# Nanobody substitutions against a Bacillota transposase

Target, a Bacillota transposase or one domain of it: MLGVTQMDEKKVLKPIDEMLADPWQVDIQELFEAFVHEPDEIKQNLYNSLYTYILQKRQEDIINRPCFVI

Starting nanobody, numbered sequentially along the chain: QVQLVESGGGLVQAGGSLRLSCGASGTDSLIERMGWYRQASGKQRELVASILGFTNKDYADSVKGRFTISRDNAKNTVYLQMNSLKPEDTAVYYCKAENLRPSGALAYWGQGTQVTVSS

Predicted structure:
């Protein structure tokens, strides 16, 4: 009796909010490499925007720390 | 270990232009923020311009409209185009590179290049 394997209904898409929830978890070197090697200008601009967002969130995190706690 | 090398300084008459360059070596990784600081004789080092990533730019008020910071998309090289130079722009110009870490920013400095603007 042959089993019938159902198609995996998992979507390949990852939630954008999960990827961006912690800017320190994102591999910015990988984003940089994707940006500089992307031949499609529209897609390249999307990568640049994401890269810029992550760096700005990292900077925001550093700036908002108490400078004189210790 | 990141090493920064500045070039493009020199002597120029007031109203003239110079273009400074700073290349980073000793790393294949992206440097996340690059910028230019200057120090005139007897003064504190001050920010001139910085760029976070490739598009987020910040300028000192004294240079807005005259100086432009930029960087190459694929390289750890930053440029400062200095137009309409004034004698008060005379200083040693230092390149700075920063990588952002959870513990704060890790900074590297160049040795500086002299810019002298004569009247």
């Amino acid at each position: 009796m042959l089993g019938v394997t159902q198609m995996d209904e998992k979507k390949v898409l990852k939630p954008i909010d999960e990827m961006l929830a912690d800017p320190w978890q994102v591999d910015i070197q990988e984003l940089f490499e994707a940006f500089v090697h992307e031949p499609d200008e529209i897609k390249q601009n999307l990568y640049n925007s994401l890269y810029t967002y992550i760096l700005q969130k990292r900077q925001e995190d550093i700036i908002n720390r108490p400078c004189f706690v210790i | 270990q990141v090493q920064l090398v500045e070039s493009g300084g020199g002597l120029v008459q007031a109203g003239g232009s110079l273009r400074l360059s700073c290349g980073a070596s000793g790393t294949d990784s992206l440097i996340e923020r690059m910028g230019w600081y200057r120090q005139a004789s007897g003064k504190q080092r001050e920010l001139v311009a910085s760029i976070l990533g490739f598009t987020n730019k910040d300028y000192a008020d004294s240079v807005k409209g005259r100086f432009t910071i930029s960087r190459d998309n694929a390289k750890n090289t930053v440029y400062l185009q200095m137009n309409s130079l004034k004698p008060e722009d005379t200083a040693v110009y230092y390149c700075k590179a920063e990588n952002l870490r959870p513990s704060g920013a890790l900074a590297y400095w160049g040795q500086g290049t002299q810019v002298t603007v004569s009247s």

All structures and outcomes here are computed predictions, and none has been checked by experiment.

## The three CDR loops

Problem 1. Does changing the binder's G to D at position 53 and S to D at position 103 improve predicted binding, or is it a liability?

Solution. It is a predicted liability, so the starting design remains the parent sequence, the best so far. Binder G53 in CDR2 grazes target Y51 and L55, and binder S103 in CDR3 grazes target R65. With both aspartates the nanobody has no reliable placement, which such faint contacts do not explain.

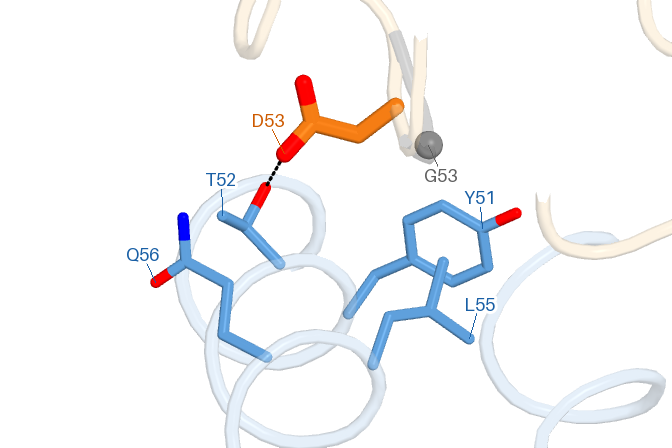
G to D at position 53 (old side chain gray, new orange), with target Y51, T52, L55 and Q56 in blue. The close-ups each come from a single predicted structure, whose polar contacts are dashed; the text counts only contacts that most of the models share.

Problem 2. Is E to D at position 32, with N to L at position 56, likely to strengthen binding?

Solution. Yes, likely, and both substitutions enter the parent sequence. Binder N56 hardly reaches target Q56, whereas leucine rests against target T52 and Q56. In CDR1, the shorter D32 keeps target L55 but gives up I28, and framework residue N73 leaves target F35. The added nonpolar packing may outweigh these losses, though neither substitution is tested alone.

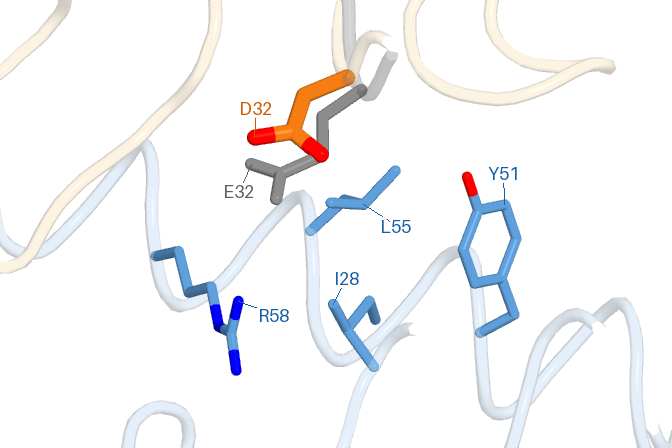
E to D at position 32, with target I28, Y51, L55 and R58.

Problem 3. Were the binder to carry S to F at position 29 and R to L at position 101, how would it fare relative to the parent sequence?

Solution. Likely on par, and neither is kept. Before and after, binder position 29 only brushes target Q29, and position 101 only brushes target W24, I62 and R65. The added hydrophobic surface apparently goes unused.

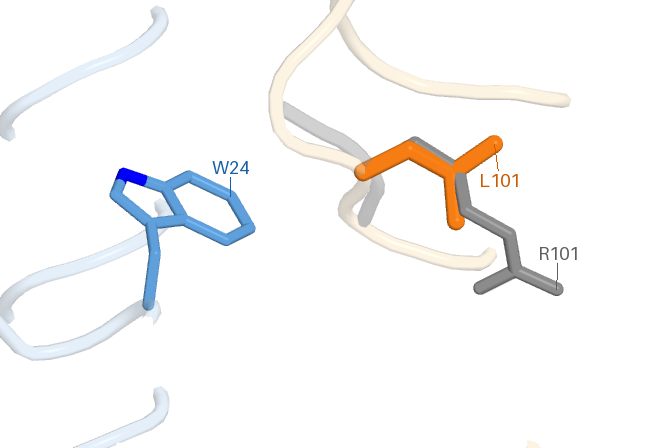
R to L at position 101, with target W24.

Problem 4. Will P to V at position 102 and G to L at position 104 let the modelled binder engage the target more strongly?

Solution. No, far less strongly by prediction, and the parent sequence stands. Binder P102 lies against target W24 and forms a backbone hydrogen bond to target R65, while binder G104 skims target I62 and R65. The variant cannot be placed with confidence. Proline restricts a backbone and glycine permits unusual turns, so either substitution may reshape CDR3.

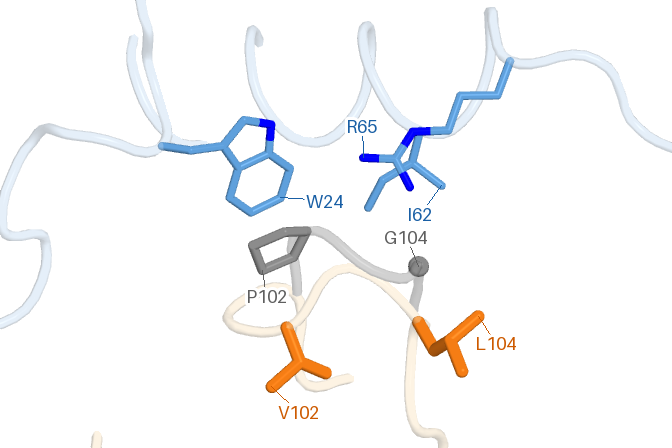
P to V at position 102 and G to L at position 104, overlaid on the earlier pose with target W24, I62 and R65.

Problem 5. Is the variant with G to E at position 53 a weaker or stronger predicted partner for the target?

Solution. Much weaker, the prediction suggests, and it is discarded. Glycine's slight contact with target Y51 and L55 gives way to an uncertain binding mode. This round isolates position 53: a charged side chain probably fits poorly so near the target helix, or the loop needs glycine's flexibility.

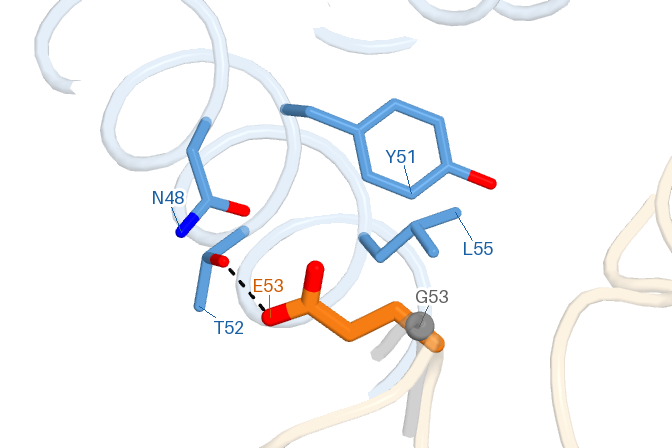
G to E at position 53, with target N48, Y51, T52 and L55.

## The binder's leucines and the target helices

Problem 6. Does L to Y at position 52, with L to I at position 100, improve predicted binding, or is it a liability?

Solution. It is a large predicted liability and is dropped. Binder L52 sits against target L55 and Q56, and binder L100 against target R58, Q59 and I62. No dependable complex emerges afterward. Tyrosine adds bulk and isoleucine branches nearer the backbone, so either may spoil the fit.

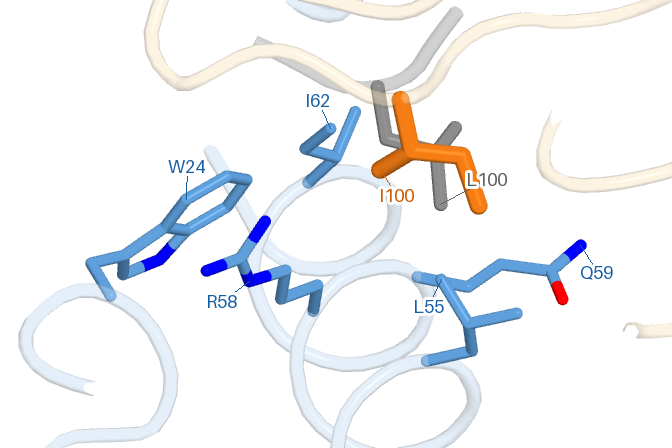
L to I at position 100, with target W24, L55, R58, Q59 and I62.

Problem 7. Is L to N at position 100, with G to E at position 104, likely to strengthen binding?

Solution. No, it is predicted to weaken it greatly, and neither is kept. Binder L100 meets target R58, Q59 and I62, with binder G104 at the edge of that patch, but the variant's placement is unresolved. Asparagine may forfeit nonpolar packing, and glutamate may strain the loop.

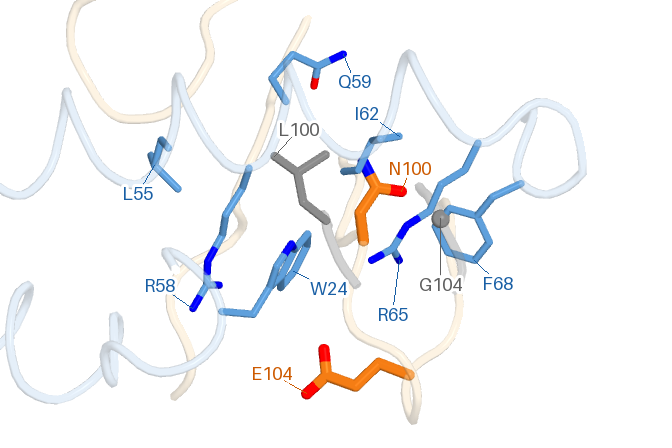
L to N at position 100 and G to E at position 104, with target W24, R58, Q59, I62 and R65.

Problem 8. Were the binder to carry L to H at position 30 and P to L at position 102, how would it fare against the target?

Solution. Likely far worse than the parent sequence, which stays. Both original residues lean on aromatic rings: binder L30 on target F32 and Y51, and binder P102 on target W24. The variant has no trustworthy pose. Histidine may be too polar, or losing proline may disturb the backbone hydrogen bond to target R65.

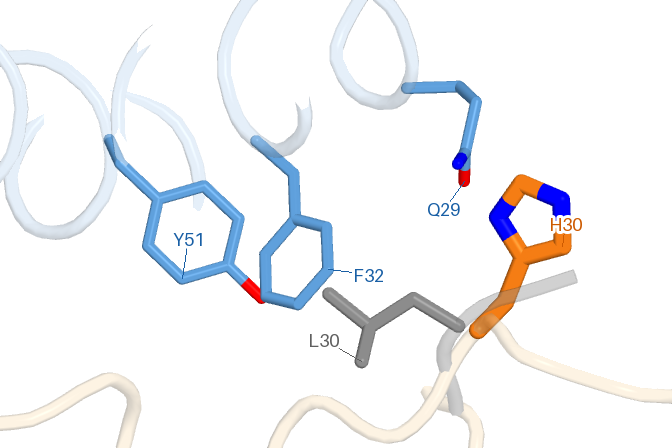
L to H at position 30, with target Q29, F32 and Y51.

Problem 9. Will D to W at position 32 and F to P at position 54 let the modelled binder engage the target more strongly?

Solution. No, the computed engagement is far weaker, and both are rejected. Binder F54 nestles among target F32, F35 and Y51, while binder D32 touches target L55. The new contacts cannot be assigned reliably. Proline removes a ring from an aromatic cluster and tryptophan may crowd its neighbours, so either could be responsible.

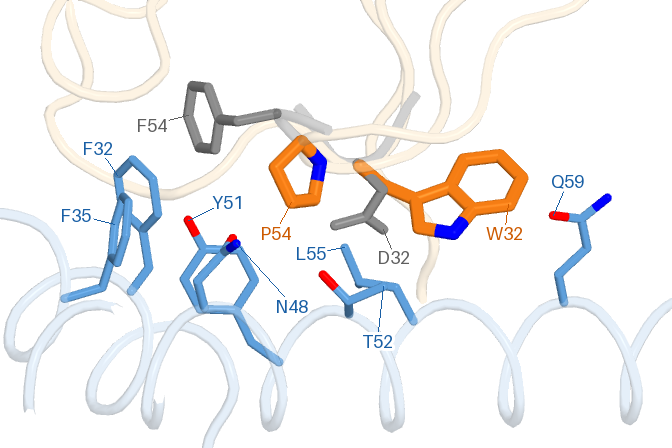
F to P at position 54 and D to W at position 32, with target F32, F35, Y51 and L55.

Problem 10. Is the variant with L to W at position 52 and L to D at position 100 a weaker or stronger predicted partner?

Solution. Far weaker, by prediction, so the parent sequence holds. Its two leucines cover target L55, Q56, R58, Q59 and I62, whereas the variant finds no convincing position. Tryptophan may be too large, and burying aspartate may be costly even near the positive target R58.

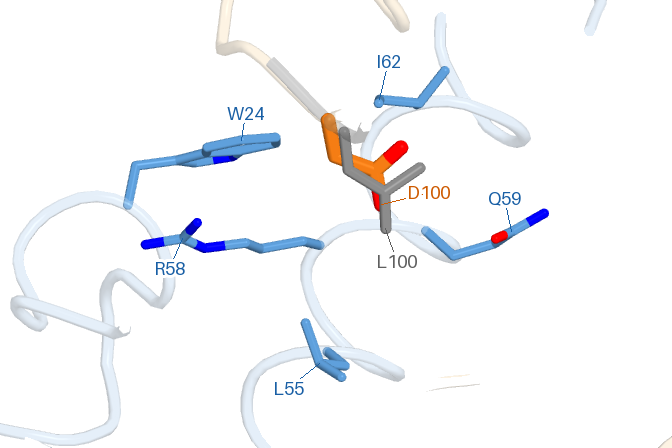
L to D at position 100, with target W24, L55, R58, Q59 and I62.

Problem 11. Does L to F at position 100 improve predicted binding, or is it a liability?

Solution. It improves predicted binding and joins the parent sequence. Binder F100 retains leucine's contacts with target R58, Q59 and I62 and also reaches W24 and L55, although binder L30 loses target Y51. This lone substitution earns the credit, probably because a broad ring covers more of the nonpolar patch, including the carbon stems of arginine and glutamine.

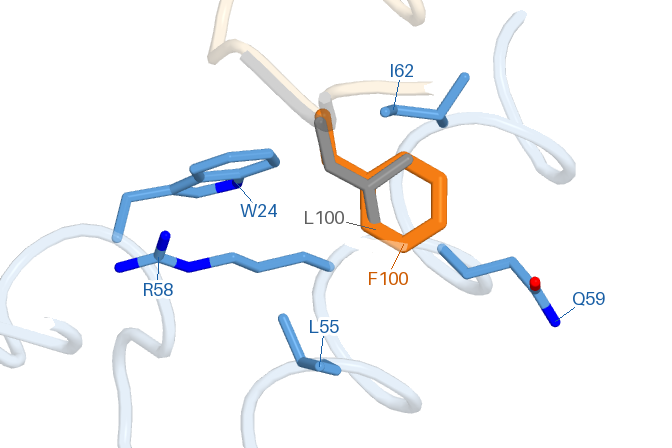
L to F at position 100, with target W24, L55, R58, Q59 and I62.

## CDR1 and its neighbouring loops

Problem 12. Is L to I at position 30, with D to Y at position 32, likely to strengthen binding?

Solution. No, it is expected to weaken it severely, and the pair is dropped. Binder L30 contacts target Q29 and F32, and binder D32 contacts target L55, but the variant cannot be confidently positioned. Tyrosine's bulk is a plausible cause, though this round cannot clear isoleucine.

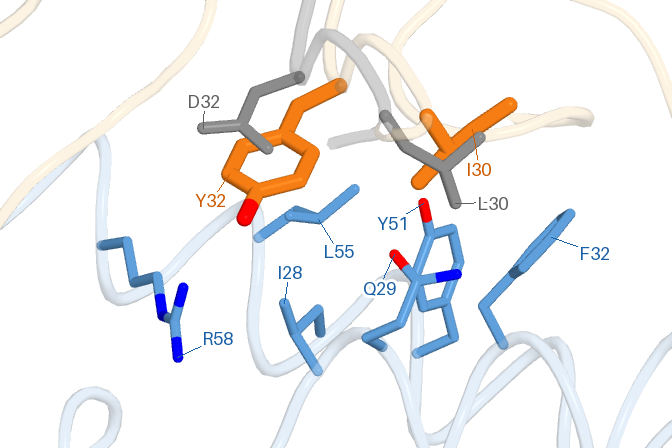
L to I at position 30 and D to Y at position 32, with target I28, Q29, F32 and L55.

Problem 13. Were the binder to carry L to F at position 56 and F to N at position 100, how would it fare?

Solution. Likely far worse than the parent sequence, which is retained. Binder L56 lies on target T52 and Q56, and binder F100 spans the patch around target W24 and I62. The altered complex is poorly defined. Losing nonpolar surface at position 100 fits rounds 7 and 10, but each polar replacement there comes with another substitution.

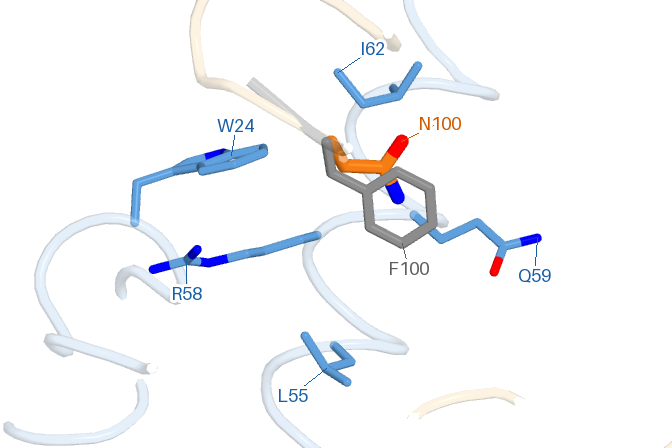
F to N at position 100, with target W24, L55, R58, Q59 and I62.

Problem 14. Will L to V at position 30 and R to Y at position 101 let the modelled binder engage the target more strongly?

Solution. Yes, more strongly by prediction, and both are carried forward. Binder V30 keeps target F32 and trades packing against target Q29 for a backbone hydrogen bond, which the starting design also has. Binder Y101, like arginine, only skims target W24, I62 and R65. The smaller valine may let CDR1 settle better, but tyrosine could contribute too.

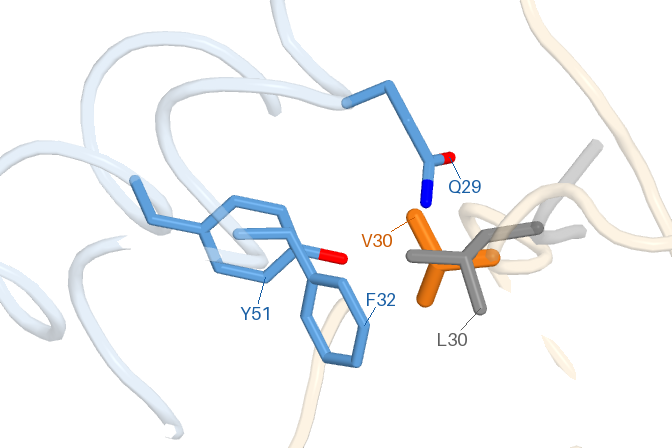
L to V at position 30, with target Q29, F32 and Y51.

Problem 15. Is the variant with R to S at position 33 and G to R at position 53 a weaker or stronger predicted partner?

Solution. Much weaker, as computed, and it is set aside. No reliable pose remains. Serine is probably too short to preserve binder R33's hydrogen bond to target Q59, while arginine puts bulk and charge where glycine grazes target Y51 and L55.

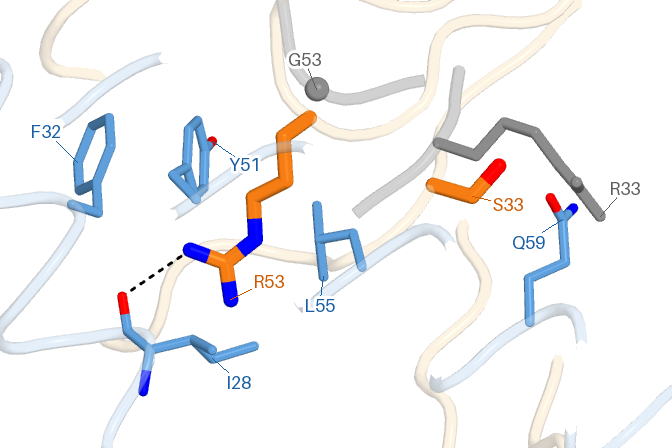
G to R at position 53 and R to S at position 33, with target Y51, L55 and Q59.

## Around the rim of the interface

Problem 16. Does N to F at position 99 improve predicted binding, or is it a liability?

Solution. Neither; it is predicted to be neutral and is not kept. Although adjacent to binder F100, neither side chain makes lasting contact with the target, so the ring presumably has nothing to cover.

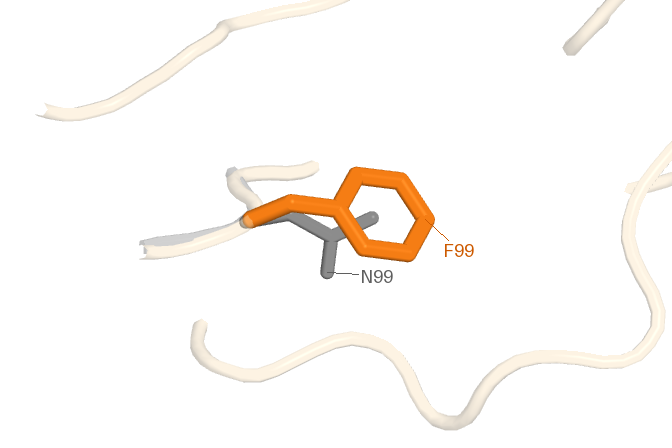
N to F at position 99, with no target residue near enough to draw.

Problem 17. Is S to Y at position 29, with R to K at position 33, likely to strengthen binding?

Solution. Yes, likely, and this becomes the parent sequence. Binder S29 scarcely meets target Q29, whereas tyrosine rests on target I28. Lysine preserves arginine's hydrogen bond to target Q59. The new packing may help, but lysine's share is unknown, and phenylalanine at position 29 gains no such contact in round 3.

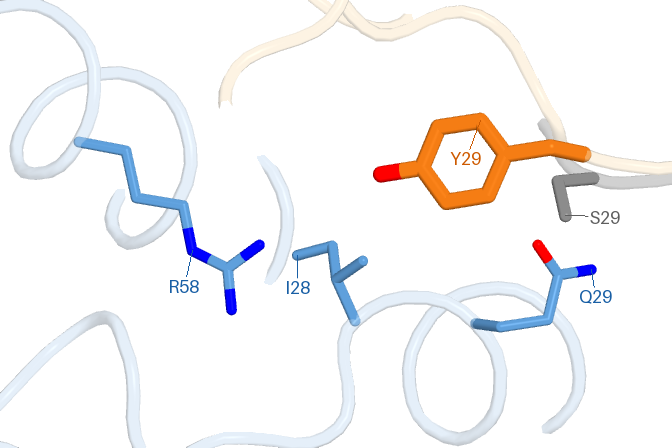
S to Y at position 29, with target I28, Q29 and R58.

Problem 18. Were the binder to carry G to Y at position 53 and T to N at position 55, how would it fare?

Solution. Likely worse than the parent sequence, which stands. Tyrosine presses against target L55, but asparagine loses threonine's hydrogen bond to target T52, and the nanobody shifts. Binder V30 abandons target F32 and its hydrogen bond to Q29 for target I28 and L55, while binder D32 moves from target L55 to I62. The new contacts apparently fail to repay those lost.

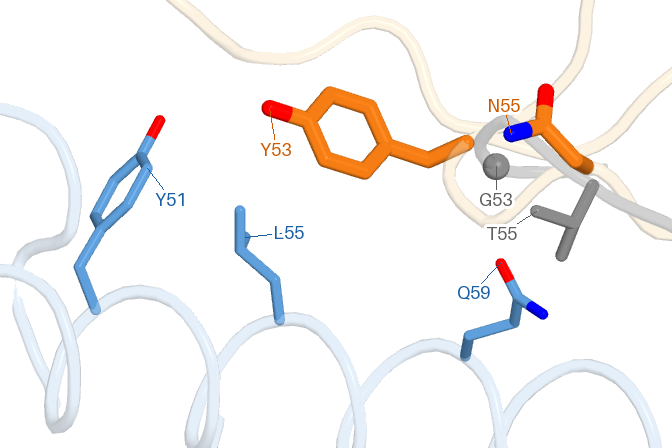
G to Y at position 53 and T to N at position 55, with the old binder overlaid on the new pose beside target Y51, L55 and Q59.

Problem 19. Will D to Y at position 32 and A to M at position 105 let the modelled binder engage the target more strongly?

Solution. No, far less strongly by prediction, and neither is adopted. Tyrosine keeps target L55, adds I28 and forms a hydrogen bond to R58. Methionine settles against target I62, which alanine hardly reaches. These contacts do not explain the decline, although rounds 9 and 12 also fare badly with a large ring at binder position 32.

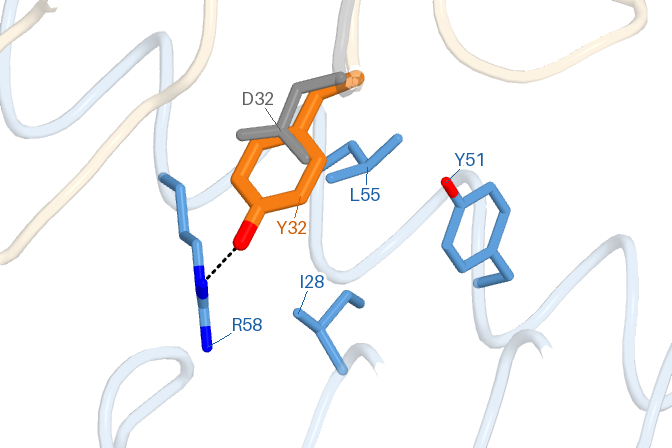
D to Y at position 32, with target I28, Y51, L55 and R58.

## The whole interface

The best design comes from round 17: QVQLVESGGGLVQAGGSLRLSCGASGTDYVIDKMGWYRQASGKQRELVASILGFTLKDYADSVKGRFTISRDNAKNTVYLQMNSLKPEDTAVYYCKAENFYPSGALAYWGQGTQVTVSS

It differs from the start at binder Y29, V30, D32, K33, L56, F100 and Y101. It is predicted to be far better, and its interface is modelled with moderate confidence.

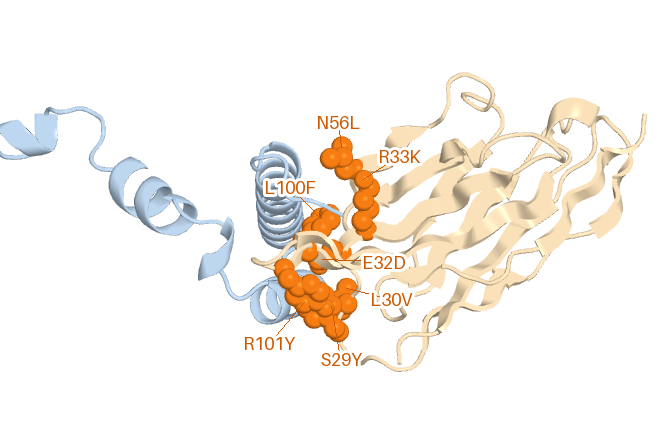
The final complex, with the target pale blue, the binder pale orange and side chains that differ from the start as orange spheres.

The predictions favor nonpolar coverage of the target's helices. The clearest preferences are phenylalanine at binder position 100, against target W24, R58, Q59 and I62, and glycine at binder position 53, where every variant with a replacement fares worse.

The other preferences rest on paired substitutions. In CDR2, they favor aromatic F54 against target F32, F35 and Y51, leucines at positions 52 and 56, and T55 as a hydrogen-bond partner for target T52. In CDR1, they favor Y29 on target I28, compact V30 by target Q29 and F32, short D32 on target L55, and a long donor such as K33 for target Q59. In CDR3, they favor rigid P102 beside target W24 and R65, with glycine at position 104.

The predictions argue against small polar residues at binder position 100 and large rings at positions 32 and 52, and they show no benefit from a ring at position 99, which has no steady contact with the target.